Interviewer: The target is a bacterial thioesterase: MSVLNNYKVTIKEHHVDSLGHMNNATYLALFEEARWEVITSRGYGFKDIQKMKQGPVILEVNLKFQREVLLRETITITLEMLGYKGKIAQMKQQMIKDDGSVASEAVFTFGLFDMKERKLIEPTPEWKRAIGMD

The starting nanobody, numbered sequentially, is: EVQLVESGGRLVRTGGSLRLSCAASGFTFSLYIMGWFRQAPGKEREVVAAISTAGSYTWHADFVKGRFTISRDNAKNTVYLQMNSLKPEDTAVYYCAAYNEMTPGGFYAYWGQGTQVTVSS

Computed backbone of the complex, before any changes:
């Protein structure tokens, strides 16, 4: 599956701890920010979630910290769909430094959750479009 | 403790303007999609506007498009609703709400208590 639009972020004071490094929660926060910016830019989200009572849910995260990310660095956050098998999918995101090195990698296992039936469902056409699998 | 506190609701004349604020605490604000909702007496709560985690993407309901603008300031943990060209039909209690995909159920997990907006003729 192809890589979706990249998301650039410059690291500011509120992203780092007292030692000048991003804490573990901030990695997840930036991956999520990038993910939702892509999804909403493709037309899926706020109205559909409220009206349809459906939305993505993260089931598992595998997160690797490979290189430090420092204050004032600009990183590129990628998103690549790894595949959908039935109701369960995986996507990979990387934080890439200006020199092309990978600072962090995350693999998210997720599905589309139906709030009315309280269960995972097959991906809808709208959801497939949002994550670039149309 | 998670809190969403709306402010800025008041009585205003038709055609007037108003800015609502929602101050957030007790959670990582930048991880949450934020929305504004409203509920008029005898009606169901309806979504007015929503904004992505970084603020790069916004959505507005058709009945407010061109008149209302949602924005956020992640450094201040605050989401705003600028309301222009107000009509009597905009009279409602306005709520802010937060959504995060890691919350089971995938819906707005946190809600404020609301702020009353009243638009007079």
């Amino acid at each position: 599956m192809s890589v979706l639009n990249n998301y650039k972020v410059t690291i500011k004071e509120h992203h780092v701890d007292s030692l000048g490094h991003m804490n573990n929660a901030t990695y997840l926060a930036l991956f999520e920010e990038a993910r939702w910016e892509v999804i909403t830019s493709r037309g899926y989200g706020f109205k559909d979630i409220q009206k349809m009572k459906q939305g993505p849910v993260i089931l598992e995260v595998n997160l690797k910290f490979q290189r430090e990310v420092l204050l004032r660095e600009t990183i590129t956050i990628t998103l690549e769909m790894l595949g959908y098998k039935g109701k369960i999918a995986q996507m990979k995101q990387q934080m890439i430094k200006d020199d092309g090195s990978v600072a962090s990698e995350a693999v998210f296992t997720f599905g589309l959750f139906d709030m009315k039936e309280r269960k995972l469902i097959e991906p809808t056409p709208e959801w497939k479009r949002a994550i670039g699998m149309d | 403790e998670v809190q969403l506190v709306e402010s800025g609701g008041r009585l205003v004349r038709t055609g007037g303007s108003l800015r609502l604020s929602c101050a957030a605490s007790g959670f990582t604000f930048s991880l949450y999609i934020m929305g504004w909702f409203r509920q008029a007496p005898g009606k169901e709560r309806e979504v007015v506007a929503a904004i992505s985690t970084a603020g790069s993407y916004t959505w507005h309901a058709d009945f407010v498009k061109g008149r209302f603008t949602i924005s956020r300031d992640n450094a201040k943990n605050t989401v705003y609703l600028q309301m222009n060209s107000l009509k009597p039909e905009d009279t409602a209690v306005y709520y802010c709400a937060a959504y995060n995909e890691m919350t089971p159920g995938g819906f707005y997990a946190y809600w404020g208590q609301g702020t009353q907006v009243t638009v007079s003729s």

Designer: All structures and binding effects here come from computation, not measurement.

Interviewer: What does E to D at position 101, in the binder's CDR3, do?

Designer: E101 forms a salt bridge with target R35, hydrogen-bonds to W36 and rests against W36 and I58, near the like-charged E32. Predicted binding is weaker with aspartate. No reliable pose emerges, but the shorter side chain may fall short of those partners.

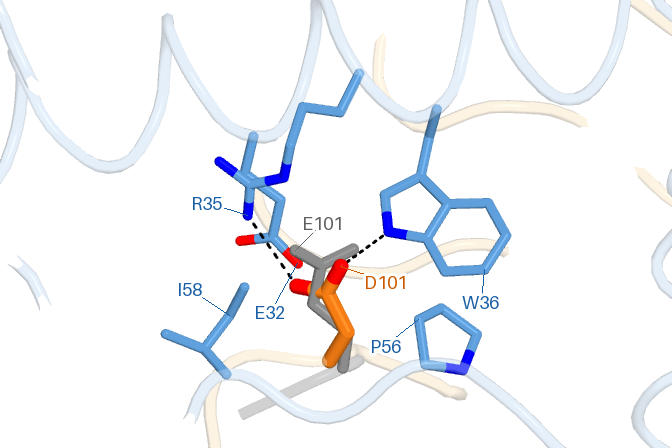
E to D at position 101, with the old side chain gray, the new one orange, and target E32, R35, W36 and I58 blue. In every panel, a dashed line is a polar contact in that particular model; the text counts only contacts that most of the models share.

Interviewer: And I to V at position 51, in CDR2?

Designer: I51 only grazes target F46. The substitution is predicted to be damaging. The pose is uncertain, and so slight a contact doesn't explain the loss.

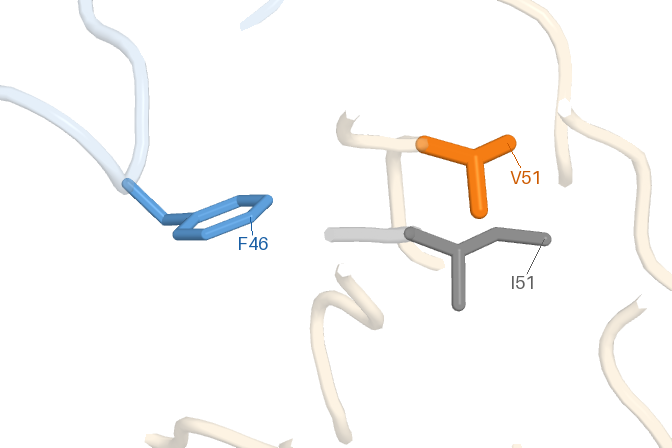
I to V at position 51, with target F46.

Interviewer: What about S to K at position 56, also in CDR2?

Designer: S56 has no consistent target contact here. Lysine is predicted to be tolerated, though its placement is uncertain. The starting design stays.

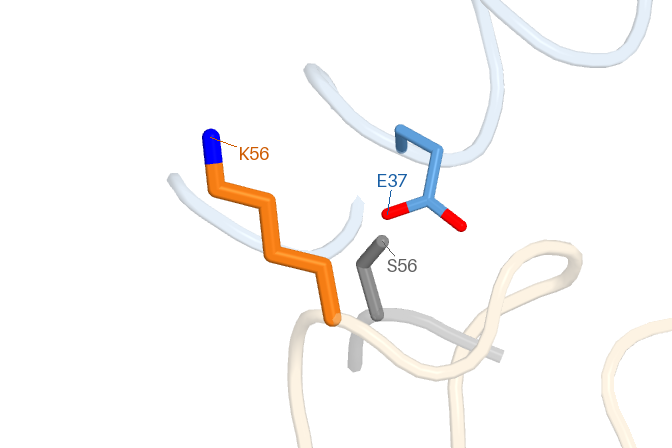
S to K at position 56, with target E37.

Interviewer: How does T to E at position 103, in CDR3, fare?

Designer: T103 makes no lasting contact with the target. Computed binding goes up sharply, making this the best design so far. E103 merely brushes target V57, but binder T53 and S56 gain hydrogen bonds to target E32 and E33 respectively. Binder W59 meets target F46, while binder Y57 leaves target T40. The benefit may be indirect, through a reseated CDR2.

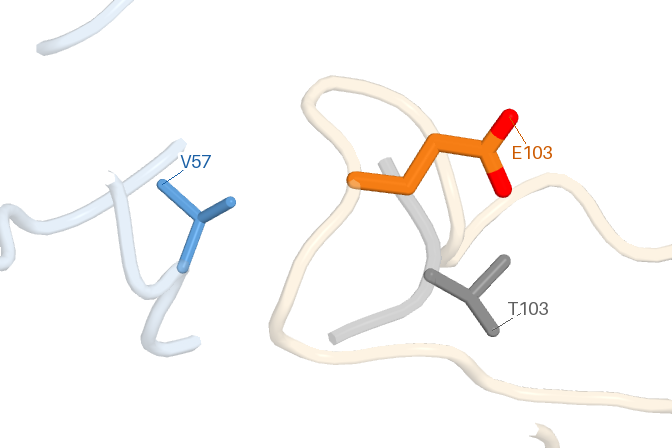
T to E at position 103, with target V57.

Interviewer: Building on that, what of I to Y at position 33 with M to V at position 102?

Designer: I33, in CDR1, lies against target E32, W36 and F46, and M102, in CDR3, against target I58. The variant is predicted to bind far more weakly. Both replacements keep those partners, but binder T53 loses its bonds to target E32, despite new contacts nearby. Altered shape may displace CDR2, though neither substitution can be blamed alone.

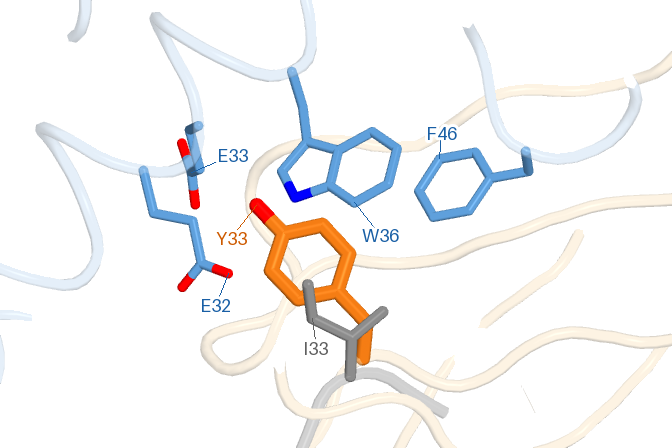
I to Y at position 33, with target E32, E33, W36 and F46.

Interviewer: And E to Y at position 101?

Designer: The glutamate engages target R35, W36 and I58. Computed binding goes down. Tyrosine hydrogen-bonds to E32 and R35 and keeps the backbone bond to I58, but that apparently cannot replace the salt bridge and W36 contacts.

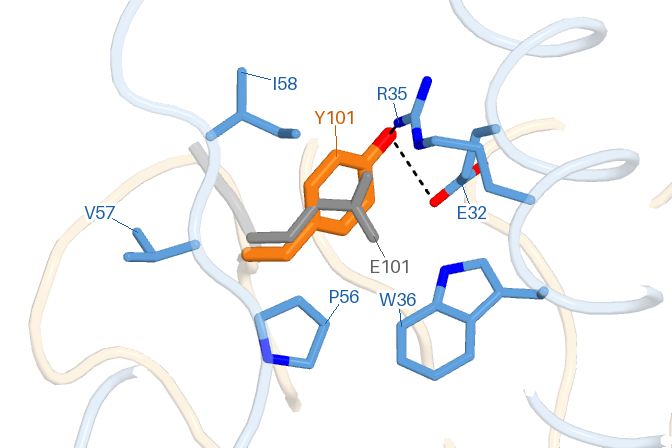
E to Y at position 101, with target E32, R35, W36 and I58.

Interviewer: What about S to T at position 52 with Y to L at position 99?

Designer: S52, in CDR2, skims target E32 and E33. Y99, in CDR3, contacts target W36 and F46 and hydrogen-bonds to the P56 backbone. The pair is predicted to be advantageous, and both carry forward. T52 settles against E33, while L99 only brushes W36. Threonine's extra methyl or leucine's smaller bulk could improve the fit; this trial cannot separate them.

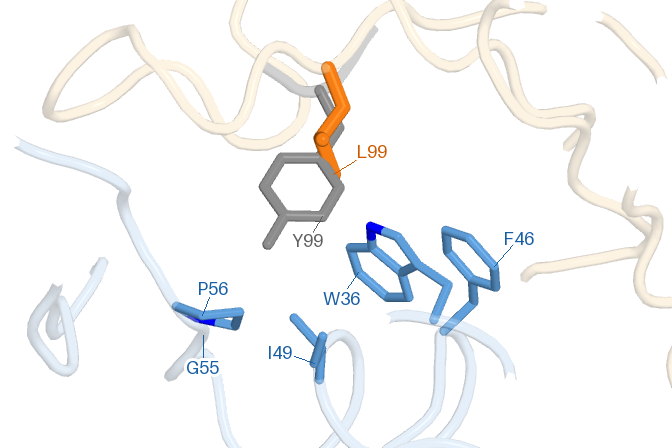
Y to L at position 99, with target W36, F46, I49 and P56.

Interviewer: What happens with E to H at position 101?

Designer: E101 still holds target R35, W36 and I58. Histidine is predicted to destabilize the complex greatly. It keeps no stable contact, suggesting again that this site needs glutamate's reach and charge together.

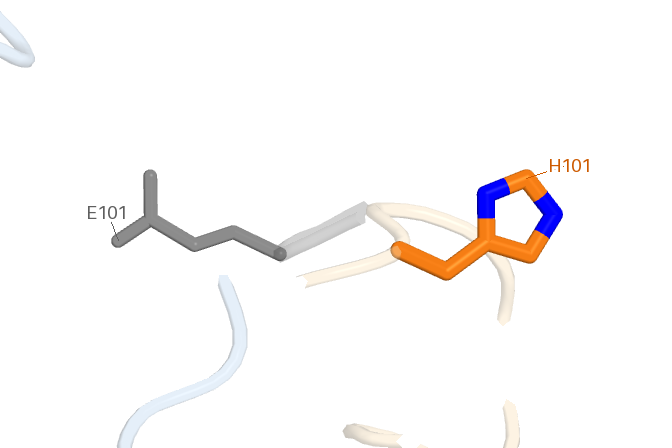
E to H at position 101, with the old binder overlaid on the new pose.

Interviewer: And S to R at position 56?

Designer: S56 now hydrogen-bonds to target E33 through both backbone and side chain. Predicted binding is weaker. Arginine contacts target H14 and E33 and bonds to H15, but losing the E33 hydrogen bonds probably costs more.

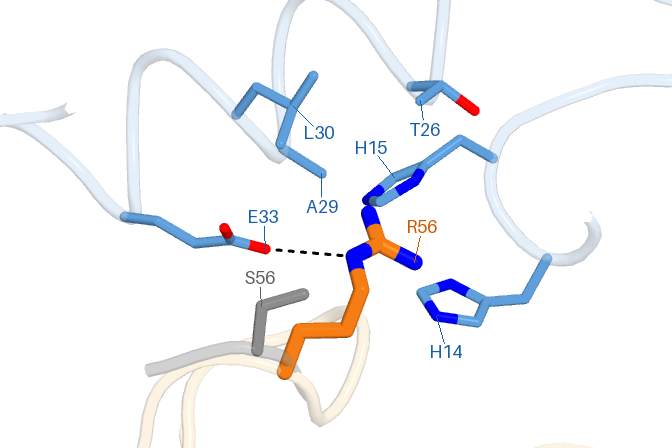
S to R at position 56, with target H14, H15 and E33.

Interviewer: How about L to Y at position 99 with Y to F at position 108, both in CDR3?

Designer: L99 lightly touches target W36, and Y108 grazes target F46 and Q50. Together they are predicted to be damaging. Y99 contacts target W36 and I49 and regains its P56 bond, F108 meets F46, and binder F107 shifts from target P56 to K53 and Q54. The added contacts don't explain the decline.

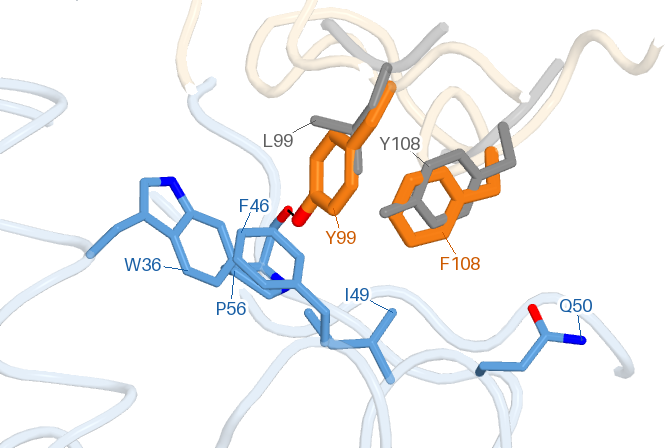
L to Y at position 99 and Y to F at position 108, with target W36, F46, I49, Q50 and P56.

Interviewer: And A to Y at position 54, in CDR2?

Designer: A54 sits at the fringe of target H14, A29 and E33. Computed binding goes down. Tyrosine leans on H14 and A29 and hydrogen-bonds to target T26, but its bulk may crowd the loop.

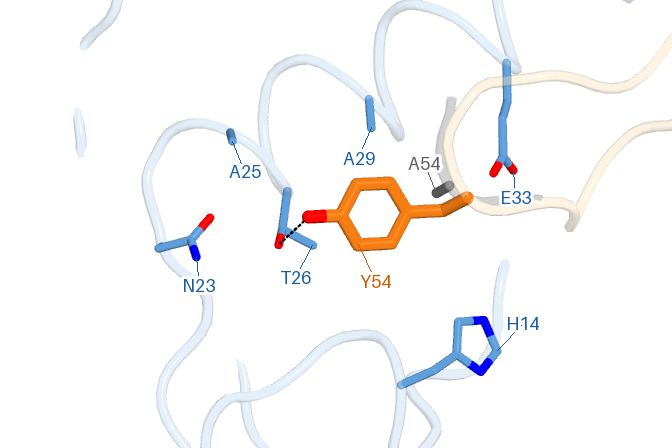
A to Y at position 54, with target H14, T26 and A29.

Interviewer: What does S to N at position 56 do?

Designer: Serine has its hydrogen bonds to target E33. Predicted binding is essentially unchanged, so serine stays. Asparagine bonds to target H14 and E33, while binder T52 loses its E33 contact. Keeping a bond to E33 may be why it fares better than arginine.

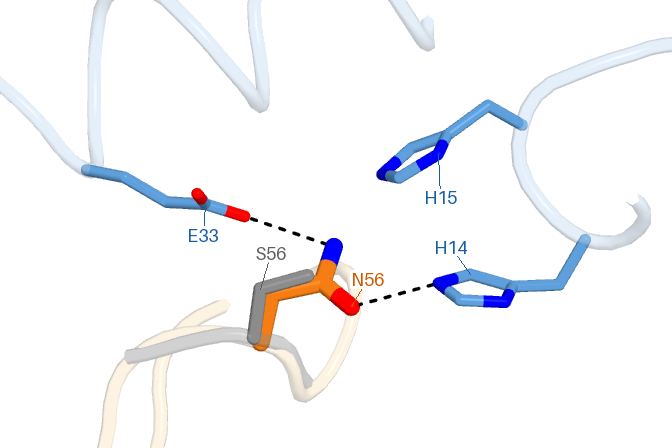
S to N at position 56, with target H14, H15 and E33.

Interviewer: And Y to F at position 108 alone?

Designer: Y108 has only glancing contact with target F46 and Q50. This variant is predicted to bind much more tightly and becomes the best design so far. F108 rests against F46, probably a better hydrophobic match without the hydroxyl. Binder framework residues R45 and V47 gain backbone hydrogen bonds to Q50, and binder S56 bonds to target H14, though CDR3 loses contacts with target G55, P56 and V57. This points to Y99 as the liability when the two were paired.

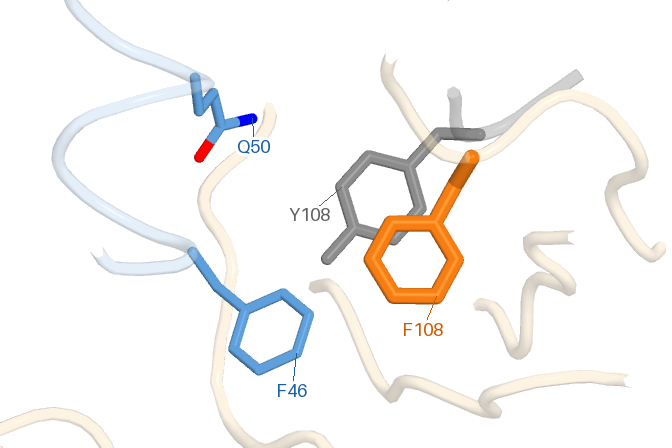
Y to F at position 108, with target F46 and Q50.

Interviewer: What about T to I at position 52?

Designer: T52 sits against target E33. Isoleucine is predicted to be severely damaging. It contacts both E32 and E33, but binder T53 loses its backbone bond to E32, and binder S56 its bonds to target H14 and H15. A larger, nonpolar side chain likely disturbs this polar network.

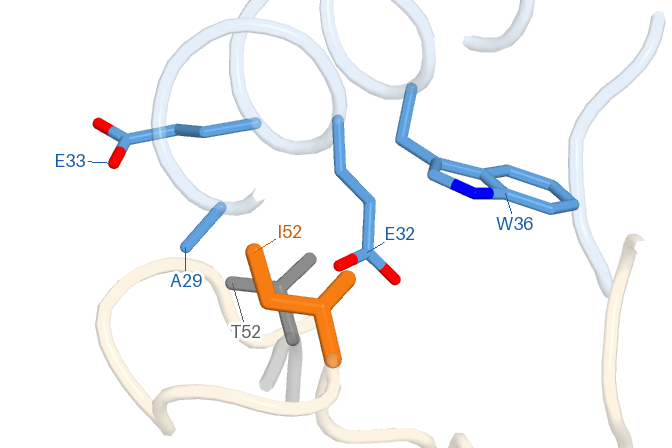
T to I at position 52, with target A29, E32, E33 and W36.

Interviewer: And T to R at position 53 with E to K at position 103?

Designer: T53 hydrogen-bonds to target E32 through backbone and side chain, and E103 brushes target V57. Predicted binding is far weaker, with no dependable pose. Lost E32 bonds or the charge reversal could be responsible.

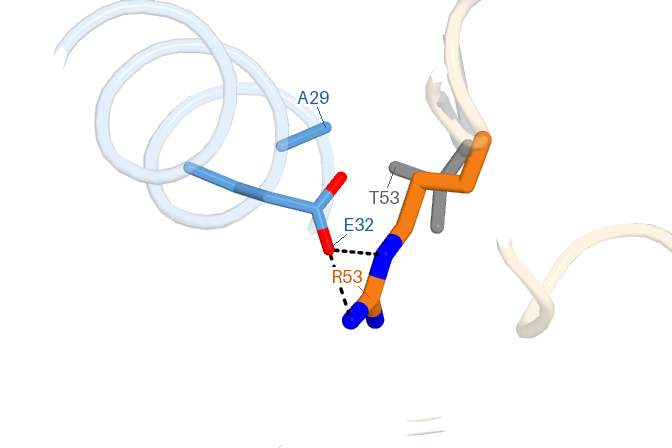
T to R at position 53, with target A29 and E32.

Interviewer: Which design comes out best overall?

Designer: The one carrying T52, L99, E103 and F108, whose predicted binding is far stronger than the start's: EVQLVESGGRLVRTGGSLRLSCAASGFTFSLYIMGWFRQAPGKEREVVAAITTAGSYTWHADFVKGRFTISRDNAKNTVYLQMNSLKPEDTAVYYCAALNEMEPGGFFAYWGQGTQVTVSS

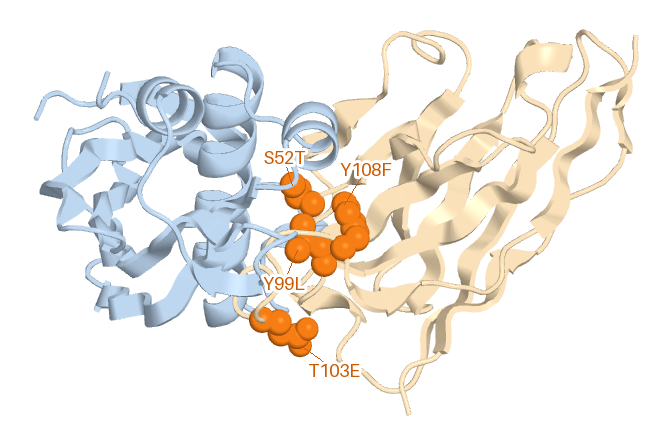
The final complex, target pale blue and binder pale orange, with side chains that differ from the start as orange spheres.

Interviewer: What does this target want from a binder?

Designer: The predictions favor glutamate at binder position 101, engaging target R35, W36 and I58, and at 103, where the benefit seems indirect. They favor hydrophobic side chains around target W36 and F46, supplied by binder I33, W59, L99, F107 and F108, with framework backbone bonds to target Q50. In CDR2, small polar T52, T53 and S56 suit target E32, E33, H14 and H15, with asparagine tolerated at 56.

They disfavor replacing binder E101, valine at 51, isoleucine at 52, arginine at 56, and tyrosine at 54, 99 or 108. Extra contacts from a larger side chain often accompany weaker predicted binding, especially when existing hydrogen bonds are lost.